# Antibody mutations against a Bradyrhizobium DNA methyltransferase

The target is a site-specific DNA-methyltransferase (adenine-specific) from Bradyrhizobium, possibly a single domain of it.

Target sequence: MTNTDLIEQSFAIAWSVLERTGELGEPNWSANFLLDEIIERFRCGERRRLVLSNYAIDAYRRQPIKLVS

Starting Fv, with heavy (HC) and light (LC) chains each numbered sequentially: VH: QVQLQQSGAELVKPGASVKLSCTPSGFTITDVPIQWVKQRPEQGLEWIGRIDPKKGDTKYDPKFQGKATITADTSSNTAYLQLSSLTSEDTAVYYCASGDGLYGNDYAFAYWGQGTTVTVSS VL: DIEMTQSPSSLGVSVGEKVTMSCKSSQNSQSSRKKSNRLAWYQQKPGQSPKLLIYWEFLQASGVPDRFTGTGSGTDFTLTISSVKAEDLAVYYCQQGTDYSSTFGAGTKLELK

Computed backbone of the complex, before any changes:
């Protein structure tokens, strides 16, 4: 699995979870936020797909203001 | 397979207008913004602007305000670039491009059309 | 208004050499320390459309050979080709996107010595 595949799959998992629960706000902001969190954790050495996706989901849920979808 | 099919070459006179088209296959233009890029002969790439057909909004580089008009027709799955008041500086290849749409990577142009050559000559 | 400065404008190489080329942004995204830069690299061979090589500073696009790597921090970015092949002779463009705009560098032309 390439680094690109890992990051994209981790993003897709996080996106799907938040979409299914109705938590996603404005799509462009949300996608950039989630990718930025995943990439940051990846740069710190994390390589486990579900850990990356859960990190991003947890970070997203802590945001005080999101645009309603 | 994703492809962006562009309209054919244009030979036009100074002062005229031209309307170029870009028709994706493999996705619907409401799935991802369509970008337009200019490249003069033996010169670099210049971003012109984009349209997000889902939201109906457009963005333009300030250099192209008043020169370019980007539109889309969702019924024909086609985006358009209109160039007005043509001069020799508008002689270029014009590309349409798009991101992959799935991950919010609109800025990274994964797909490119074949380009349309516009030649402005008297 | 982001300006992208690429250097060098052209670069002569032999097959098998390692090459690096530079791209500098006039502005950093200062609004978040956590955000990675939306920085991409493209390859354009004569008579062809540009091809996406790298995005998010270091992520290889699908089908891109491993010899192409991107690195960067802040406003300074580098594309490296670990061992140049004849098919890599092209112009390389960097590009930075924002929510409002996109800006290309002027390009670095990779030529045979």
């Amino acid at each position: 699995m390439t680094n690109t595949d890992l990051i994209e799959q981790s993003f897709a998992i996080a996106w799907s979870v938040l979409e299914r629960t109705g938590e996603l706000g404005e799509p462009n902001w949300s996608a950039n936020f989630l990718l930025d969190e995943i990439i940051e954790r990846f740069r710190c050495g994390e390589r486990r797909r579900l850990v990356l996706s859960n990190y991003a989901i947890d970070a997203y849920r802590r945001q005080p203001i999101k645009l309603v979808s | 397979q994703v492809q962006l099919q562009q309209s054919g070459a244009e030979l036009v006179k100074p002062g005229a207008s031209v309307k170029l088209s870009c028709t994706p296959s493999g996705f619907t233009i409401t799935d991802v913004p369509i970008q337009w890029v200019k490249q003069r002969p033996e010169q670099g790439l210049e971003w012109i602007g984009r349209i997000d057909p889902k939201k109906g909004d457009t963005k333009y580089d300030p250099k192209f305000q008043g020169k370019a008009t980007i539109t889309a027709d969702t019924s024909s799955n086609t985006a358009y670039l209109q160039l007005s008041s043509l001069t020799s500086e508008d002689t270029a290849v014009y590309y349409c491009a798009s991101g992959d749409g799935l991950y919010g990577n609109d800025y990274a142009f994964a797909y490119w059309g074949q380009g349309t050559t516009v030649t402005v000559s008297s | 208004d982001i300006e992208m400065t690429q250097s060098p404008s052209s670069l002569g190489v032999s097959v098998g050499e390692k090459v690096t080329m530079s791209c500098k942004s006039s502005q950093n995204s200062q609004s978040s320390r956590k955000k990675s830069n939306r920085l991409a690299w493209y390859q354009q061979k004569p008579g062809q459309s540009p091809k996406l090589l790298i995005y998010w500073e270091f992520l290889q696009a699908s089908g891109v050979p491993d010899r192409f790597t991107g690195t960067g921090s802040g406003t300074d970015f580098t594309l490296t080709i670990s061992s140049v092949k004849a098919e890599d002779l092209a112009v390389y463009y960097c590009q930075q996107g924002t929510d409002y705009s996109s800006t290309f560098g002027a390009g670095t032309k990779l030529e045979l010595k």

Every structure and binding outcome here is a computed prediction, not a measurement.

## LC Ser36 to Tyr

LC Ser36, in CDR-L1, has no assignable contacts because the starting parent cannot be placed reliably on the target. With tyrosine here, the variant is predicted to bind more loosely than the parent. Its placement is also uncertain, so contacts offer no explanation.

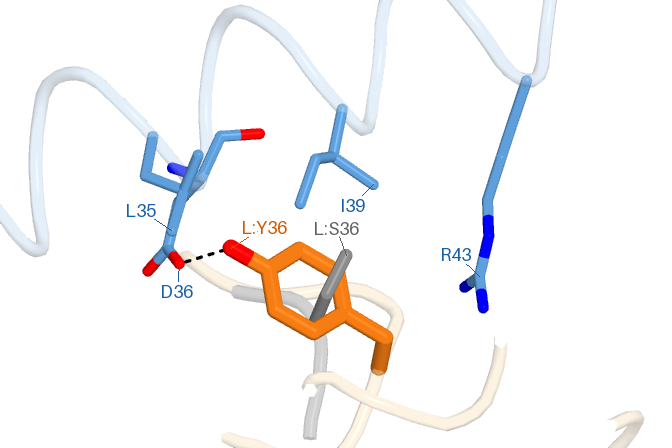
LC Ser36 to Tyr near target Leu35, Asp36, Ile39 and Arg43, with the old side chain gray, the new one orange and target residues blue. The close-ups each come from a single predicted structure, whose polar contacts are dashed; the text follows the consensus of the predictions, so the two can differ.

## LC Arg38 to His and LC Phe58 to Asp

LC Arg38 in CDR-L1 and LC Phe58 in CDR-L2 have no known partners. This variant is predicted to be a worse binder than the parent. It trades away a positive charge and a hydrophobic ring, but its uncertain pose cannot show which matters.

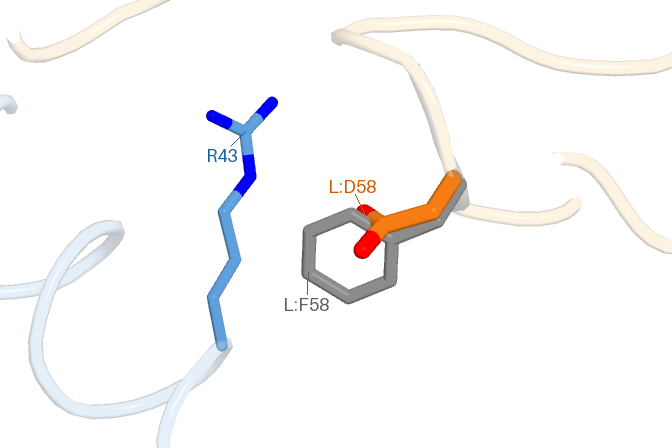
LC Phe58 to Asp near target Arg43, with the parent overlaid on the new pose.

## HC Tyr103 to Arg and LC Arg38 to Leu

HC Tyr103, in CDR-H3, likewise lacks defined contacts. When it becomes arginine and LC Arg38 becomes leucine, binding is expected to weaken. No dependable pose emerges, and the two effects cannot be separated.

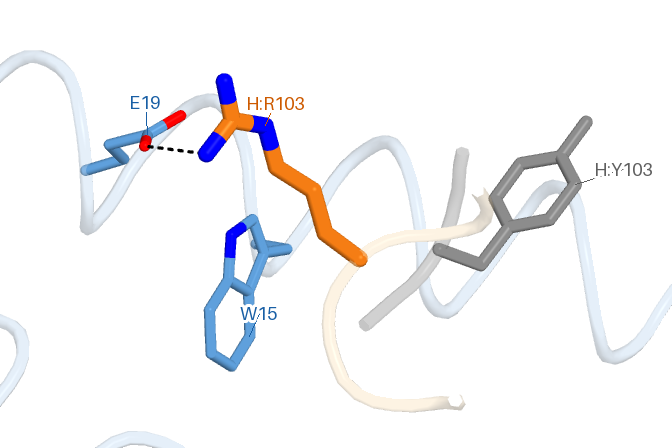
HC Tyr103 to Arg near target Trp15 and Glu19, with the parent overlaid on the new pose.

## LC Ser36 to Gly and LC Phe58 to Ser

Both side chains shrink, at positions whose partners are unknown. The modelled complex seems more loosely bound than the parent's. Losing a hydroxyl and an aromatic ring could matter, but the binding geometry remains unresolved.

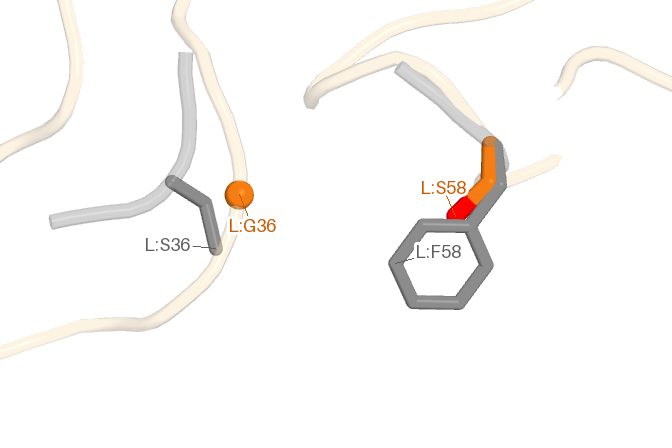
LC Phe58 to Ser and LC Ser36 to Gly, with the parent overlaid on the new pose and no target residue close enough to draw.

## LC Ser36 to Gly and LC Phe58 to Met

At the same positions, glycine is now paired with methionine. Predicted affinity is lower than the parent's, again without a trustworthy pose. Keeping LC position 58 hydrophobic is not enough alongside LC Gly36.

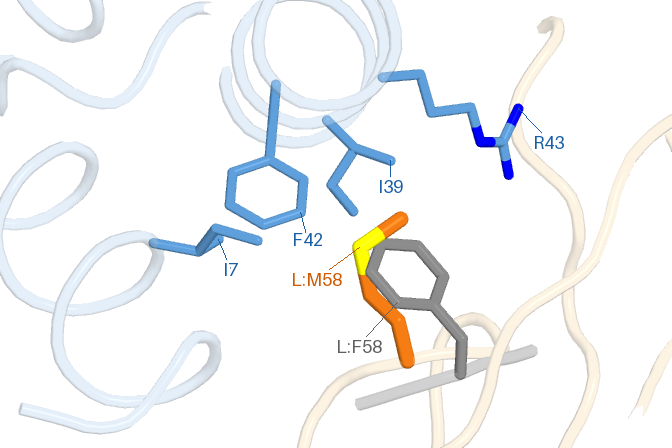
LC Phe58 to Met near target Ile7, Ile39, Phe42 and Arg43.

## HC Tyr103 to Trp and HC Asp106 to Ser

Neither CDR-H3 residue has established contacts in the parent. The resulting variant is predicted to bind about as tightly, and the parent is retained. HC Trp103 rests against target Glu8, Phe11 and Leu35, while HC Ser106 finds no consistent partner. The largely hydrophobic patch plausibly suits an aromatic ring, although the pair brings no net gain.

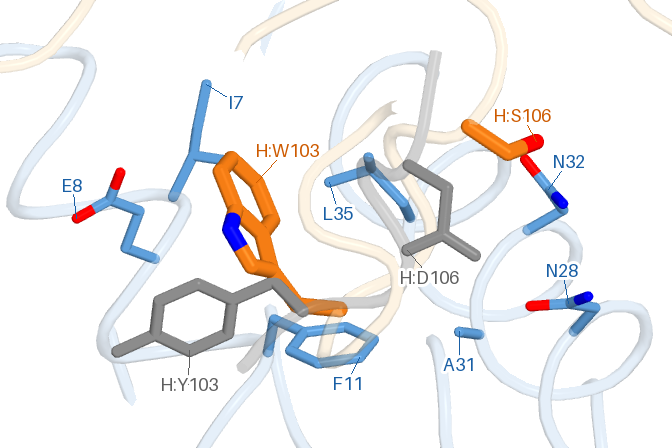
HC Tyr103 to Trp and HC Asp106 to Ser near target Glu8, Phe11, Asn28 and Leu35.

## HC Asp100 to Asn and LC Ser36 to Phe

These mutations remove a CDR-H3 charge and add a CDR-L1 ring, both at sites without defined contacts. The variant is predicted to be about as good a binder as the parent, which stays. Its pose is too uncertain to interpret.

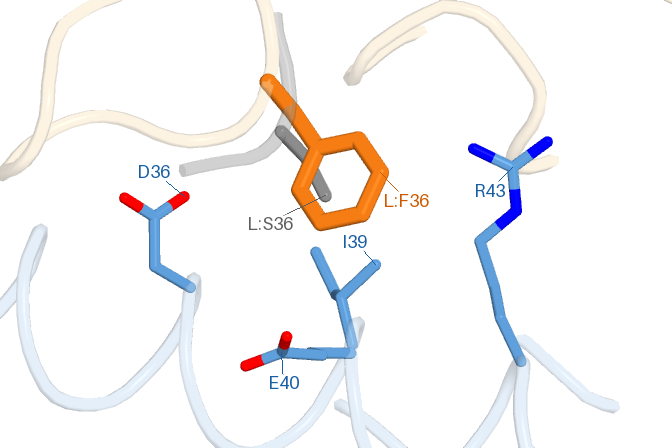
LC Ser36 to Phe near target Asp36, Ile39, Glu40 and Arg43.

## LC Lys34 to Phe and LC Trp56 to Gly

LC Lys34 lies in CDR-L1 and LC Trp56 in CDR-L2, neither with known partners. With both replaced, binding is expected to weaken. Removing the large indole could cost packing, but no reliable pose supports blaming either mutation.

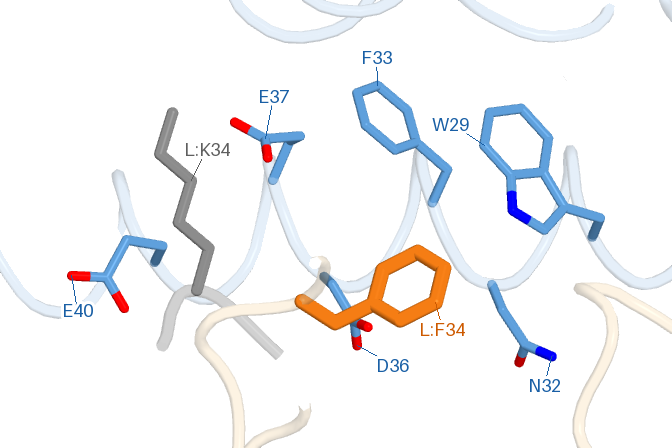
LC Lys34 to Phe near target Trp29, Phe33, Asp36 and Glu37.

## HC Leu102 to Arg

HC Leu102, in CDR-H3, has no assignable contact. With arginine, the modelled complex seems more tightly bound, and this variant becomes the parent. HC Arg102 forms a salt bridge with target Glu8, suggesting that a positive charge suits this acidic spot and helps settle the pose.

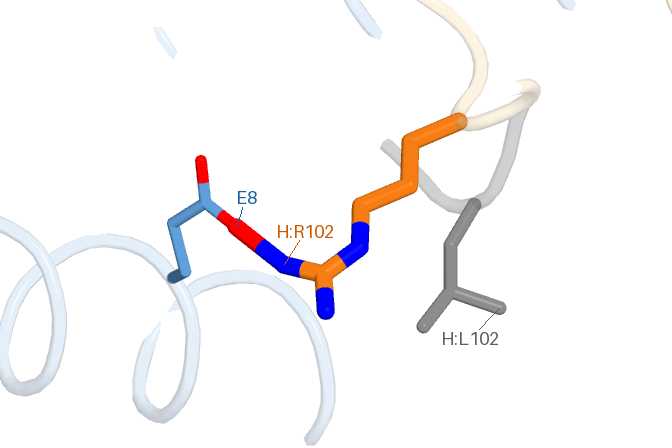
HC Leu102 to Arg beside target Glu8.

## HC Arg102 to Lys and HC Asp106 to Leu

In the parent, HC Arg102 pairs with target Glu8 and HC Asp106 grazes target Asn28. Once lysine and leucine replace them, predicted affinity is higher, and both are carried forward. HC Lys102 holds no persistent contact, but HC Leu106 packs against target Asn28, and HC Tyr103 gains packing with target Phe11 and Ala31. Better seating of the loop may explain the gain, which belongs to the pair.

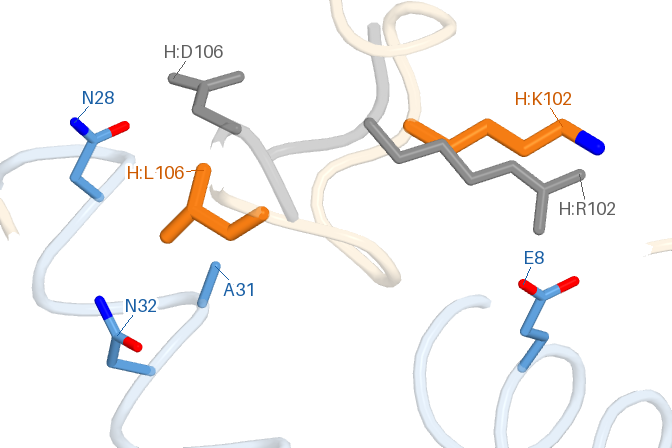
HC Asp106 to Leu and HC Arg102 to Lys near target Glu8, Asn28, Ala31 and Asn32.

## LC Phe58 to Leu and LC Asp99 to Pro

LC Phe58 lies against target Ile7, Ile39, Phe42 and Arg43, whereas LC Asp99, in CDR-L3, has no regular partner. The variant is predicted to bind about as tightly as the parent and is not adopted.

LC Leu58 keeps only target Ile39, and LC Pro99 makes no lasting contact. LC Trp56 gains packing with target Asn32 and Asp36, while HC Tyr103 loses target Ala31 and LC Tyr55 loses target Thr4. These shifts may roughly cancel.

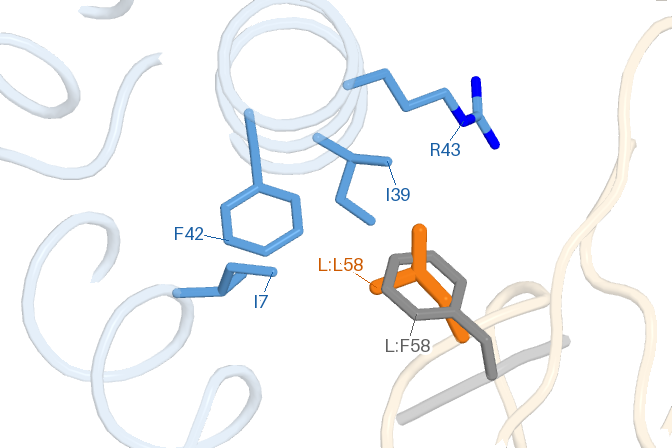
LC Phe58 to Leu near target Ile7, Ile39, Phe42 and Arg43.

## HC Lys102 to Arg

HC Lys102 has no stable target contact in the parent. The arginine variant is predicted to be a worse binder and is dropped. HC Arg102 only brushes target Phe11, without its earlier salt bridge. LC Trp56 gains packing with target Asp36, but LC Leu59 loses target Thr4. Although arginine improves on leucine, the slimmer lysine apparently fits better, at least alongside HC Leu106.

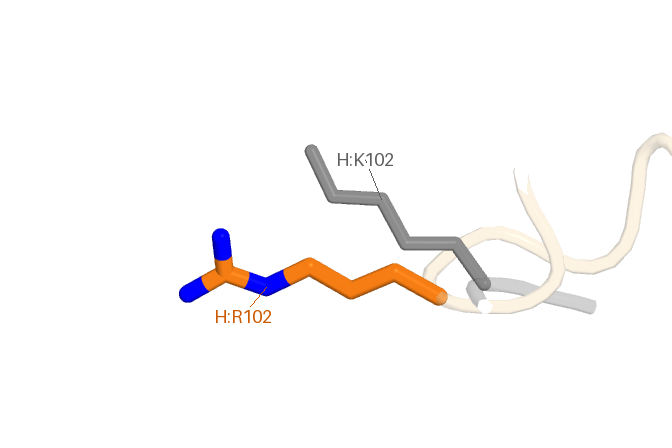
HC Lys102 to Arg, with no target residue close enough to draw.

## HC Tyr103 to Arg

HC Tyr103 nestles against target Phe11, Trp15, Pro27 and Ala31. When arginine alone is introduced, binding is expected to weaken, so tyrosine stays. HC Arg103 instead packs against target Glu8 and forms a salt bridge with it. That charge pair probably cannot repay the lost hydrophobic packing, consistent with the earlier arginine and tryptophan variants.

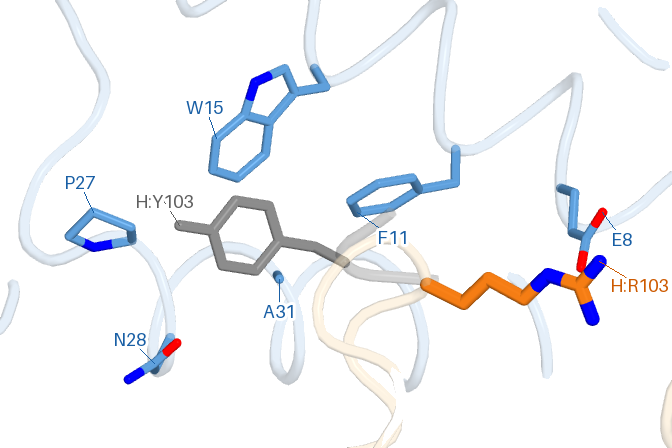
HC Tyr103 to Arg near target Glu8, Phe11, Trp15, Pro27 and Ala31.

## HC Gly104 to Tyr

HC Gly104, in CDR-H3, makes only glancing contact with target Phe11 and Leu35. With tyrosine, the modelled complex seems more tightly bound, and the variant becomes the parent.

HC Tyr104 packs against target Phe11, Ala31 and Leu35 and hydrogen-bonds to target Glu8. HC Tyr103 gives up target Phe11 and Ala31, while LC Trp56 gains target Asp36. The new ring likely fills space that glycine leaves empty, with its hydroxyl suiting the acidic rim.

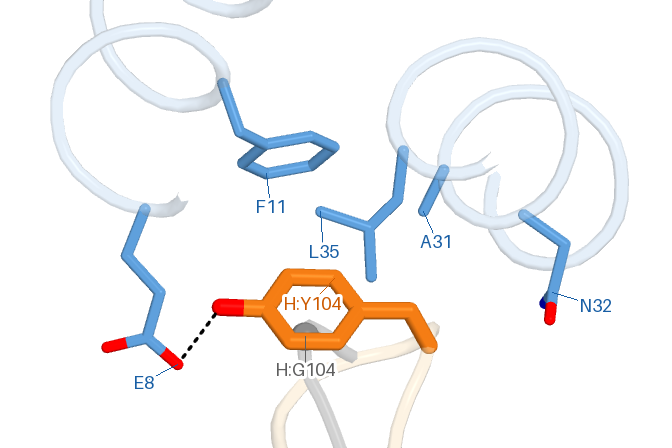
HC Gly104 to Tyr near target Glu8, Phe11, Ala31 and Leu35, with the parent overlaid on the new pose.

## HC Leu106 to Asp and LC Lys35 to His

HC Leu106 now only skims target Asn28. LC Lys35, in CDR-L1, lies against target Asp36 and Glu40, with a backbone hydrogen bond to the former and a salt bridge to the latter. With both mutations, predicted affinity is higher, and both are kept.

HC Asp106 hydrogen-bonds to target Asn28. LC His35 preserves the packing and backbone bond, replacing the salt bridge with hydrogen bonds to target Glu37 and Glu40. HC Lys55, in CDR-H2, gains a salt bridge with target Glu26, and both it and the HC Tyr103 backbone hydrogen-bond to target Asn28. This richer polar network may explain the improvement, though neither mutation is isolated.

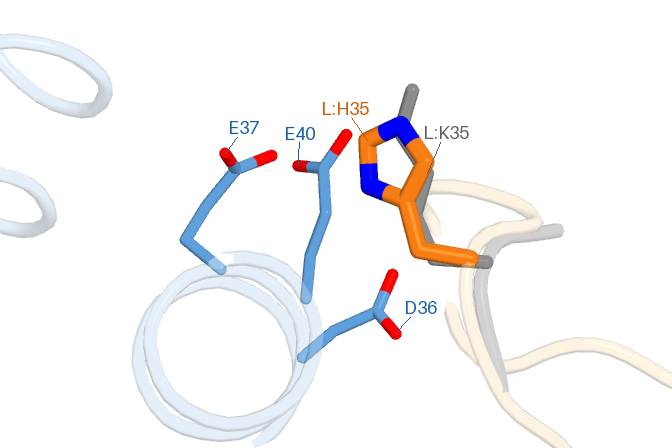
LC Lys35 to His beside target Asp36, Glu37 and Glu40.

## The resulting design

The best design overall differs from the start by HC Leu102 to Lys, HC Gly104 to Tyr and LC Lys35 to His. It is predicted to bind far better, with a confidently modelled interface.

Final sequence: VH: QVQLQQSGAELVKPGASVKLSCTPSGFTITDVPIQWVKQRPEQGLEWIGRIDPKKGDTKYDPKFQGKATITADTSSNTAYLQLSSLTSEDTAVYYCASGDGKYYNDYAFAYWGQGTTVTVSS VL: DIEMTQSPSSLGVSVGEKVTMSCKSSQNSQSSRKHSNRLAWYQQKPGQSPKLLIYWEFLQASGVPDRFTGTGSGTDFTLTISSVKAEDLAVYYCQQGTDYSSTFGAGTKLELK

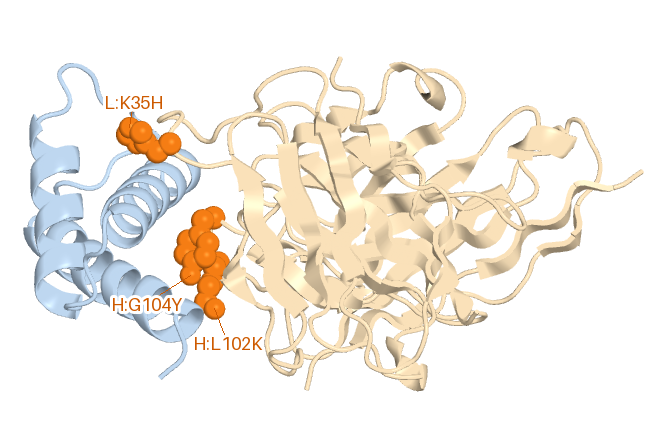
The final complex, with the target pale blue, the binder pale orange and side chains that differ from the start as orange spheres.

## What the target wants from a binder

The predictions favor aromatic residues in CDR-H3: HC Tyr104 over target Phe11, Ala31 and Leu35, and HC Tyr103 against target Trp15 and Pro27. In CDR-L2, LC Trp56, Phe58 and Leu59 cover a largely hydrophobic surface including target Ile7, Leu35, Ile39 and Phe42.

Around this core, the models favor complementary polar groups. HC Lys102 forms a salt bridge with target Glu8 in the final complex, HC Lys55 pairs with target Glu26, and LC Glu57 with target Arg43. HC Asp106 hydrogen-bonds to target Asn28, LC Arg38 to target Asn32, and LC His35 and Ser36 to the acidic stretch from target Asp36 to Glu40.

The predictions discourage arginine at HC 103, arginine in place of HC Lys102, and leaving HC 104 as glycine. Tyrosine at LC 36, polar residues at LC 58, glycine at LC 36 or 56, and replacing LC Arg38 also look unfavorable, though that evidence comes from uncertain poses and mostly paired mutations.